Side-chain variants of a minibinder against a DUF992 protein

The surface this binder covers, on a DUF992 domain-containing protein from Paracoccaceae, is a patch of loops and adjoining strands that mixes acidic, aromatic and small nonpolar residues. The binder is an 86-residue minibinder. All structures and effects on binding here are computed estimates, untested by experiment.

Target sequence: MRTAPLCAALVACAGTPALSQALRDCNTFEANARNTYPPYEQTIRSYANGAIRVIALDTSEPACCSFHVMVTHPSADGLYADCTLISADGSLGFGTLFMDRIGASYESATGLTVTLPVGHWDEAAGRMREAPLVFTVNQATGTVTLAGAAPGPATK

Starting binder: MAERERRGNYEGVFRDEEGREYVVRVKSWYRVGDVMILNVEVEGEKMELRVWSPRESKPPQKVILKSPKGDVKLKLVKPRRRLPPQ

Backbone model:
Amino acid sequence: MRTAPLCAALVACAGTPALSQALRDCNTFEANARNTYPPYEQTIRSYANGAIRVIALDTSEPACCSFHVMVTHPSADGLYADCTLISADGSLGFGTLFMDRIGASYESATGLTVTLPVGHWDEAAGRMREAPLVFTVNQATGTVTLAGAAPGPATK
Amino acid sequence: MAERERRGNYEGVFRDEEGREYVVRVKSWYRVGDVMILNVEVEGEKMELRVWSPRESKPPQKVILKSPKGDVKLKLVKPRRRLPPQ
């Protein structure tokens, strides 16, 4: 009988991080130059000789949570720059973006992978928690994909 | 120094010290220093919510609902979400 071990393994695996609930079209209020904020050397980062930009946004919307990430990158056919918006949950933003701790790495097969520590609202705990936002930009396909985020330490 | 008032249609959930929950619909807001002043509706009544939220420090430090029956201290339970266009 395999039911009990399989159920436990399925729960532990959290096997649907590919439900990219945070990826959105940039034709939105959030993805707007008016929402960029200083210092721009920290909040606007360029990669791949300027072909890829990671842009922190703050809509200044009240209470929590107003931060979003805009990624500009080449379209699949190379004729245009495309744009992808990353939000924490639906249209809800992140509580903060730790842009001073952003990291990136490149793999020829998969593209540019960016790791950005973020704060998100944890409703069960009633407080902000830190977790990594991880996404990959594949210039050959013109796509952005999210990796699953691991839970981080609580922020106060 | 007050910043320009902004309009929106957002909803959030807050709780008072007695555990009562308030569904707060935000219609507009502006910032004066570290304080956000929100024009809100709670159960259909227009009220004001004051949120102490320094730009360097999110989430909010203090939340006060100014109602006709007096001030109520609140804590954020569920962060605001943008409501669909009407």

At the start, binder Val26, Trp29, Met36 and Leu38 gather around target Pro62, while binder Tyr10, Arg80 and Arg82 engage the neighboring target Glu61. Each round makes one mutation in the running best, and only an improvement is carried forward.

In the first round, the Y10R variant is predicted to underperform the starting design. Binder Tyr10 lies against target Glu61 and hydrogen-bonds to it. Arginine could in principle pair with that carboxylate, but the variant cannot be placed reliably, so its contacts are unknown.

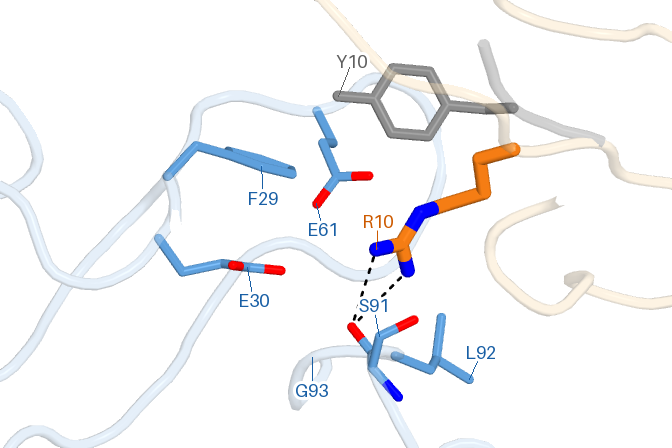
Y10R near target Phe29, Glu30 and Glu61, with the old side chain gray, the new one orange and target residues blue. Dashes in these pictures mark polar contacts in a single prediction; the text goes by what most predictions agree on, which may be fewer bonds.

Swapping in Y10K is expected to leave a much weaker binder. Again the model settles on no trustworthy pose. Taken with arginine, this suggests that a positive charge cannot replace the tyrosine's ring and hydroxyl beside target Glu61.

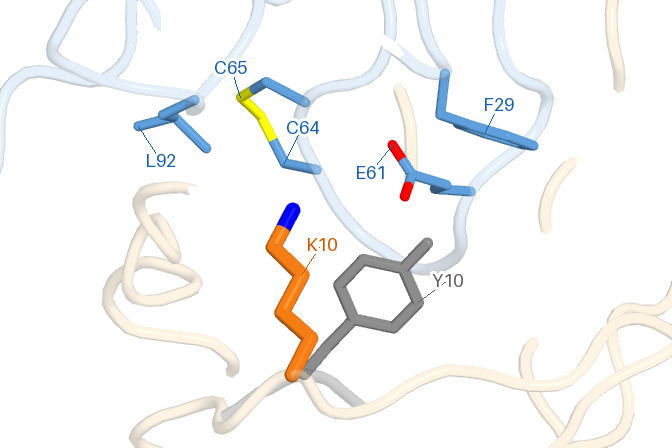
Y10K laid onto the earlier design's pose, near target Phe29, Glu61 and Leu92.

When M36E is introduced into the binder's third strand, predicted binding is greatly improved. Methionine rests against target Pro62; glutamate keeps that contact and adds a hydrogen bond to the backbone of target Ala63. Its methylenes probably suit the proline ring while its carboxylate satisfies a backbone amide. This becomes the running best.

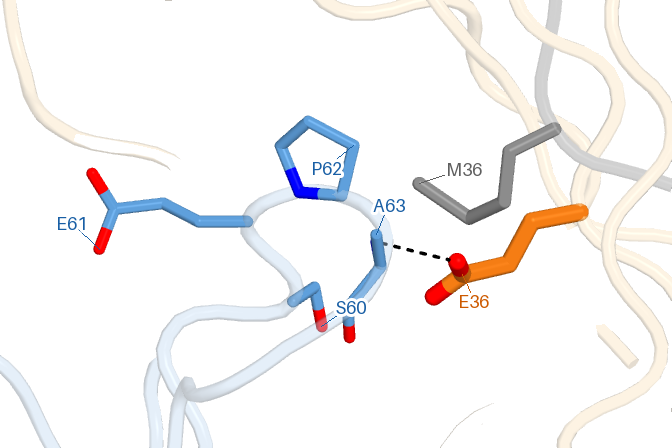
M36E beside target Ser60, Glu61, Pro62 and Ala63.

With E36I, modeled binding suffers badly. There is no dependable pose to inspect, but an isoleucine side chain cannot make the glutamate's hydrogen bond to target Ala63. Since methionine also ranks well below glutamate, nonpolar contact alone seems insufficient here.

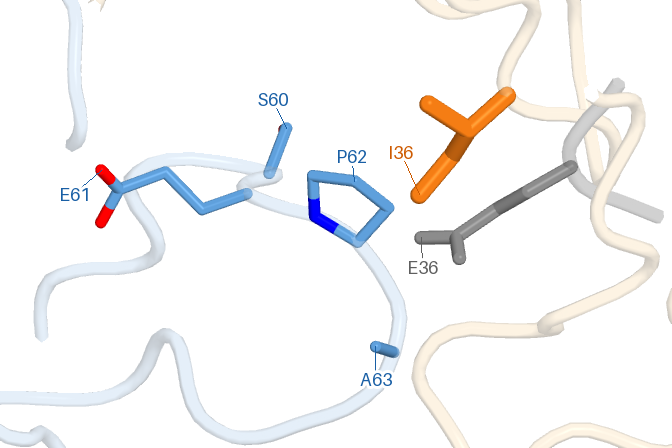
E36I beside target Ser60, Glu61, Pro62 and Ala63.

The V77I variant's computed binding parallels the running best. In the binder's seventh strand, valine and isoleucine both hydrogen-bond to target Trp121 through their backbone, which presumably makes the extra carbon immaterial. Valine stays.

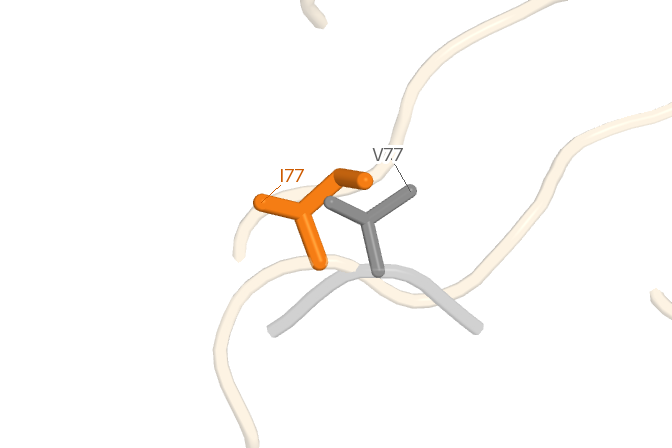
V77I, with no target residue near enough to be drawn.

Putting R82D into the binder's C-terminal loop is predicted to give a weaker binder. Arginine, though close to the like charge of target Arg24, leans on target Phe29 and forms salt bridges with Glu30 and Glu61. Aspartate instead hydrogen-bonds to target Ser91, the pose shifts, and binder Arg80 loses its bonds to the backbone of target Cys64 and Cys65. The acidic pair probably disfavors another carboxylate.

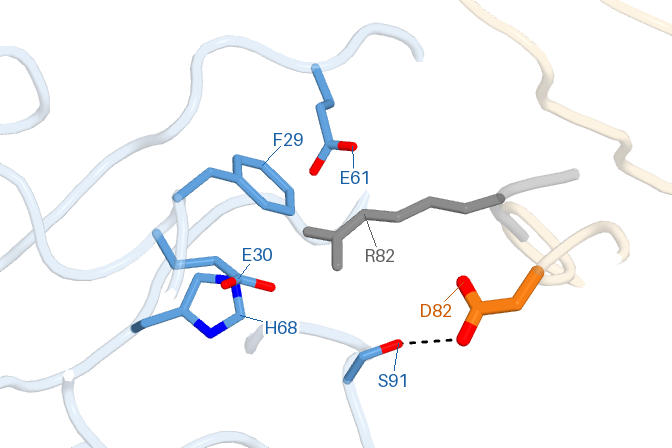
R82D among target Phe29, Glu30, Glu61 and Ser91.

When V26I is introduced into the binder's second strand, modeled binding is improved. Valine only grazes target Pro62, whereas isoleucine sits against it. The added carbon likely fills a small gap, outweighing a lost contact between binder Lys78 and target Glu123. The mutation is carried forward.

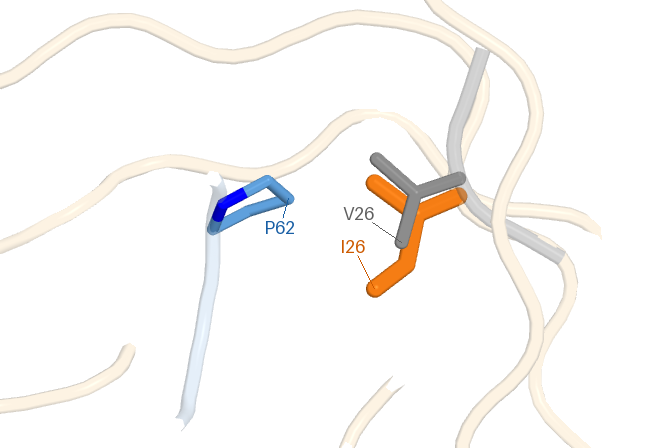
V26I next to target Pro62.

With R80Y, in the C-terminal loop, predicted binding falls sharply. Tyrosine keeps the main-chain hydrogen bond with target Cys64 but gives up arginine's salt bridge to target Glu61 and its bond to the Cys65 backbone, lying instead against target Pro62 and Ala63. Binder Pro79 also loses touch with target Cys64. The bulky ring may fit this loop poorly.

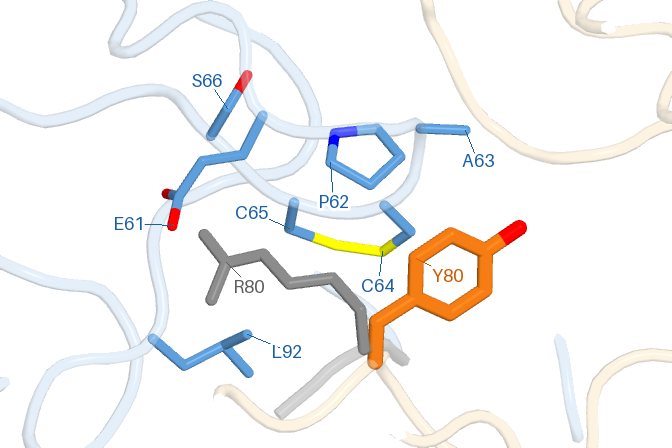
R80Y along target Glu61 through Ser66, with Leu92 nearby.

The K58L variant is predicted to outperform the running best. In this binder loop, lysine merely brushes target Thr96, while leucine nestles against target Phe98, Met128, Arg129 and Glu130, plausibly burying nonpolar surface. Binder Arg55 gains contacts with target Tyr37 and Phe67, and binder Pro59 with target Gly95, although binder Val77 and Pro79 give up contacts. Leucine is kept.

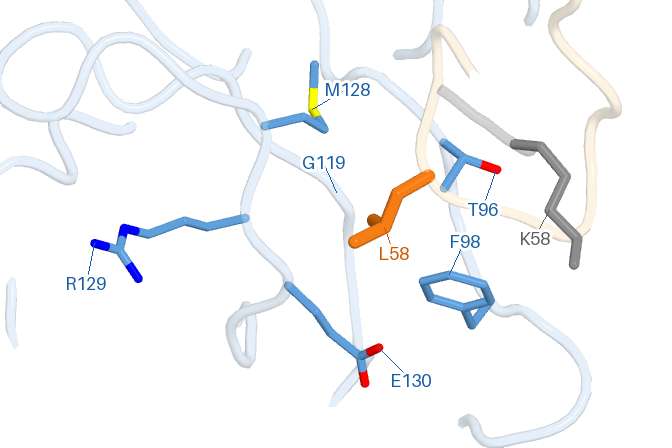
K58L among target Thr96, Phe98, Met128, Arg129 and Glu130.

Swapping in P59N next door is expected to leave a weaker binder. Proline covers target Gly95, Thr96 and Met128; asparagine retains only Met128, adding a hydrogen bond to its backbone. Farther away, binder Glu36 loses its bond to target Ala63 and binder Leu38 leaves target Pro62. Proline's rigidity may help keep the interface aligned.

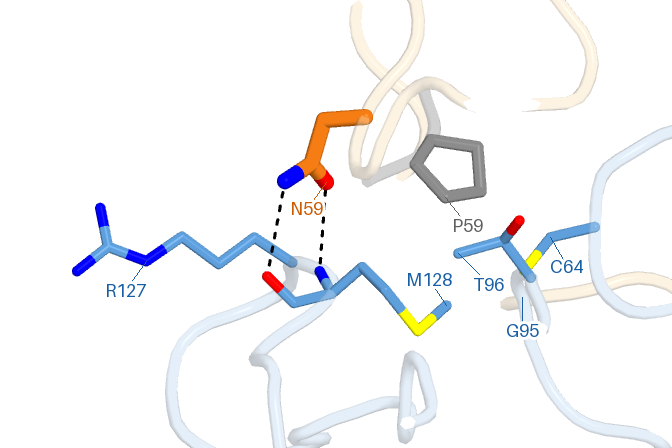
P59N near target Gly95, Thr96 and Met128.

When E56R is introduced into the same loop, computed binding is weakened. Glutamate hardly reaches target Thr96 and Phe98, while arginine makes a salt bridge with target Asp58 and a backbone hydrogen bond to Thr96. The cost seems to fall on its neighbors: binder Arg55 comes off target Tyr37 and Phe67, and binder Leu58 off target Arg129.

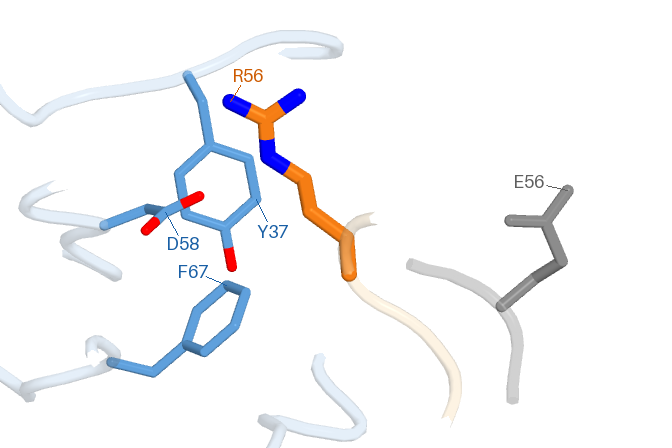
E56R near target Tyr37, Asp58 and Phe67, with the old binder laid onto the new pose.

With R55N, predicted binding suffers heavily. Arginine lies against target Tyr37 and Phe67, pairs with target Asp58 and bonds through its backbone to target Thr96. The shorter, neutral asparagine only skims Phe67. The pose shifts and, despite some new contacts, binder Trp29, Leu38 and Leu58 lose their respective links to target Ser60, Pro62 and Phe98. That wider rearrangement may account for the drop.

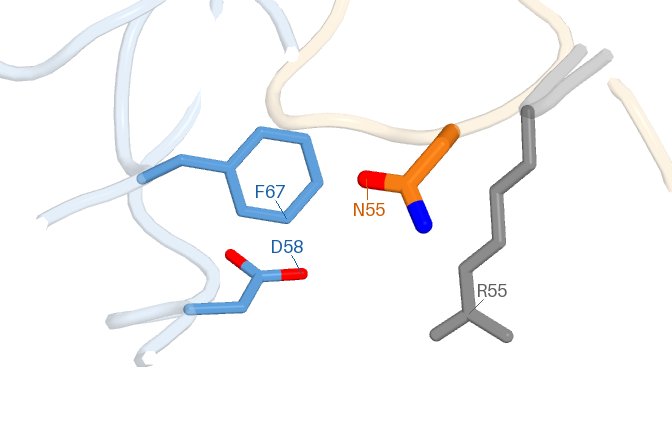
R55N near target Asp58 and Phe67, with the old binder laid onto the new pose.

The L38F variant underperforms the running best in modeled binding. From the binder's third strand, leucine touches target Pro62, and phenylalanine reaches Ala63 as well. However, binder Glu36 loses its hydrogen bond to that alanine, suggesting that the larger ring crowds a useful polar contact.

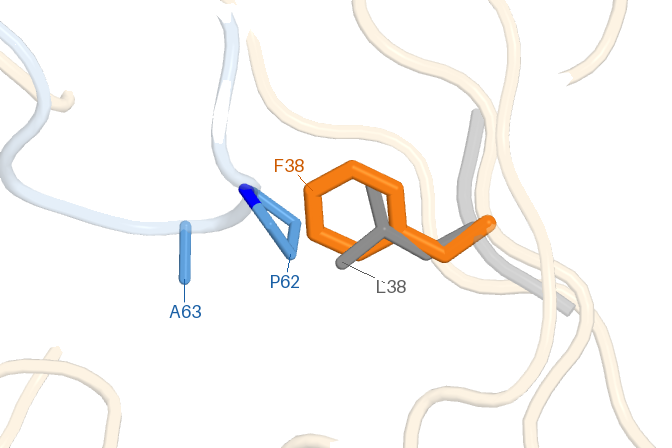
L38F beside target Pro62 and Ala63.

Swapping in E56D is expected to leave an equally good binder. Glutamate makes glancing contact with target Thr96 and Phe98, and aspartate with Phe98 alone. Shortening a peripheral side chain while keeping its charge apparently matters little, and glutamate stays.

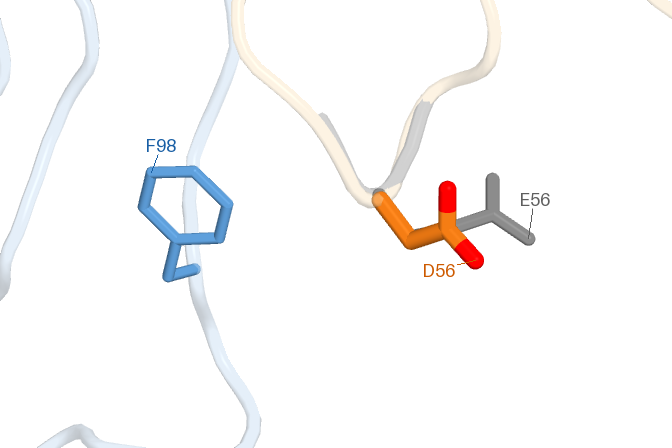
E56D near target Phe98.

When W29Y is introduced into the second strand, predicted binding is weakened. Tryptophan rests on target Pro62 and hydrogen-bonds to the backbone of target Ser60. Tyrosine contacts target Ser60, Glu61 and Pro62 but lacks that bond, and binder Pro59 and Leu76 each shed a contact. The indole probably places its donor where a phenol cannot.

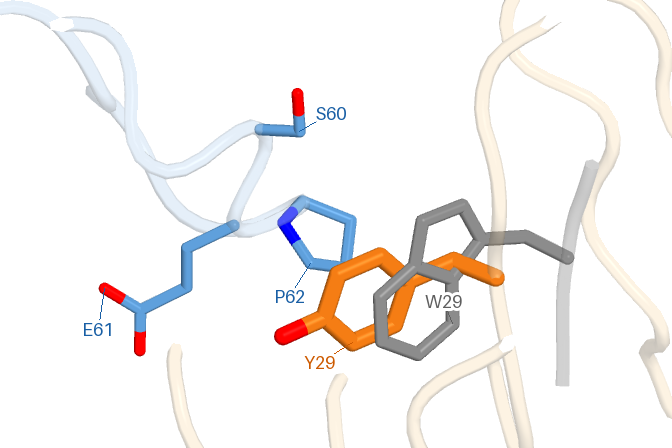
W29Y against target Ser60, Glu61 and Pro62.

With L58R, computed binding suffers. Arginine abandons leucine's patch around target Phe98 and Met128 to pair with target Asp58 and lie against Phe67, while binder Arg55 loses its aromatic contacts. As with lysine earlier, a long cation seems less suitable here than a compact hydrophobic group.

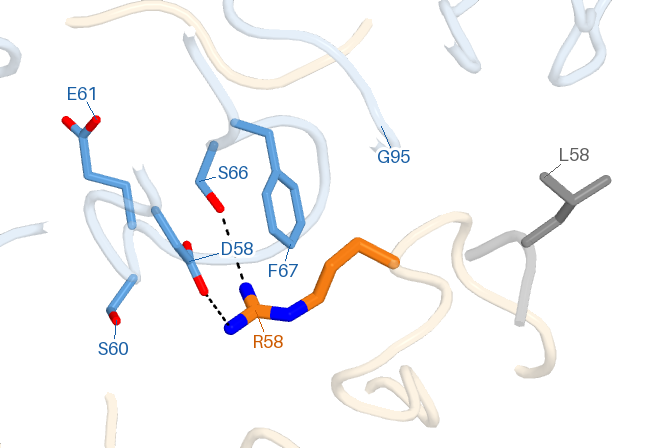
L58R near target Asp58 and Phe67, with the old binder laid onto the new pose.

The R55L variant is predicted to bind on a par with the running best. Leucine makes no persistent target contact, so arginine's salt bridge and aromatic packing appear dispensable. The contacts at this position do not explain why leucine is tolerated and asparagine is not. Arginine is retained.

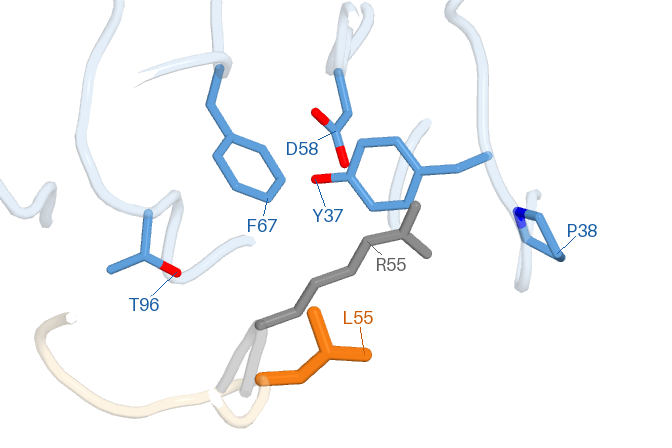
R55L near target Tyr37, Asp58, Phe67 and Thr96.

Swapping in R80P is expected to give a binder of about equal strength. Proline trades arginine's salt bridge and hydrogen bonds for contact with target Ala63. Binder Arg81 picks up target Leu92, while binder Arg82 loses target Phe29 and Glu30. Loop stiffening might compensate; in any case, the missing salt bridge alone seems not to explain the tyrosine result. Arginine stays.

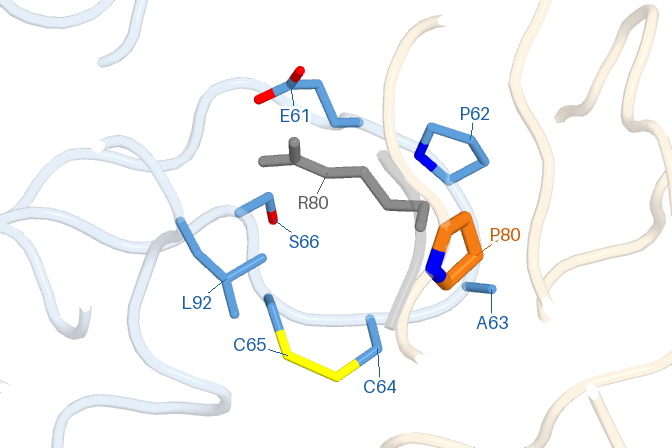
R80P along target Glu61 through Ser66, with Leu92 nearby.

The best design overall combines M36E, V26I and K58L. It ranks far above the start in predicted binding, and its interface is modeled with confidence.

Final binder: MAERERRGNYEGVFRDEEGREYVVRIKSWYRVGDVEILNVEVEGEKMELRVWSPRESLPPQKVILKSPKGDVKLKLVKPRRRLPPQ

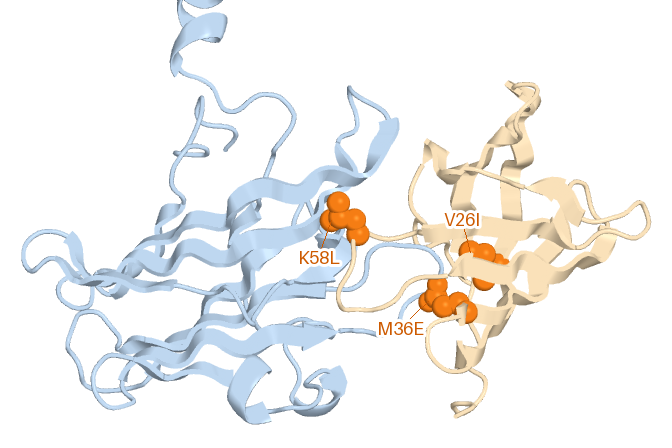
The final complex, with the target pale blue, the binder pale orange and the side chains that differ from the start as orange spheres.

The predictions favor a binder that fits closely around the target loop from Ser60 to Cys65. Around target Pro62, that means binder Ile26 and Leu38 for aliphatic packing, with Trp29 and Glu36 both touching the ring and hydrogen-bonding to the backbone on either side. Target Glu61 is best served by tyrosine at binder position 10 and arginine at 82, which also reaches target Glu30. A second patch, around target Phe98 and Met128, favors the hydrophobic binder Leu58 followed by the rigid Pro59.

On the binder, the predictions argue against cations at 10 and 58, arginine at 56, aspartate at 82, nonpolar residues at 36, tyrosine at 29, aromatic bulk at 38 or 80, and asparagine at 55 or 59. They tolerate conservative changes at 56 and 77, and even leucine at 55 or proline at 80. A new salt bridge or hydrogen bond tends not to be favored when it costs neighboring residues their contacts.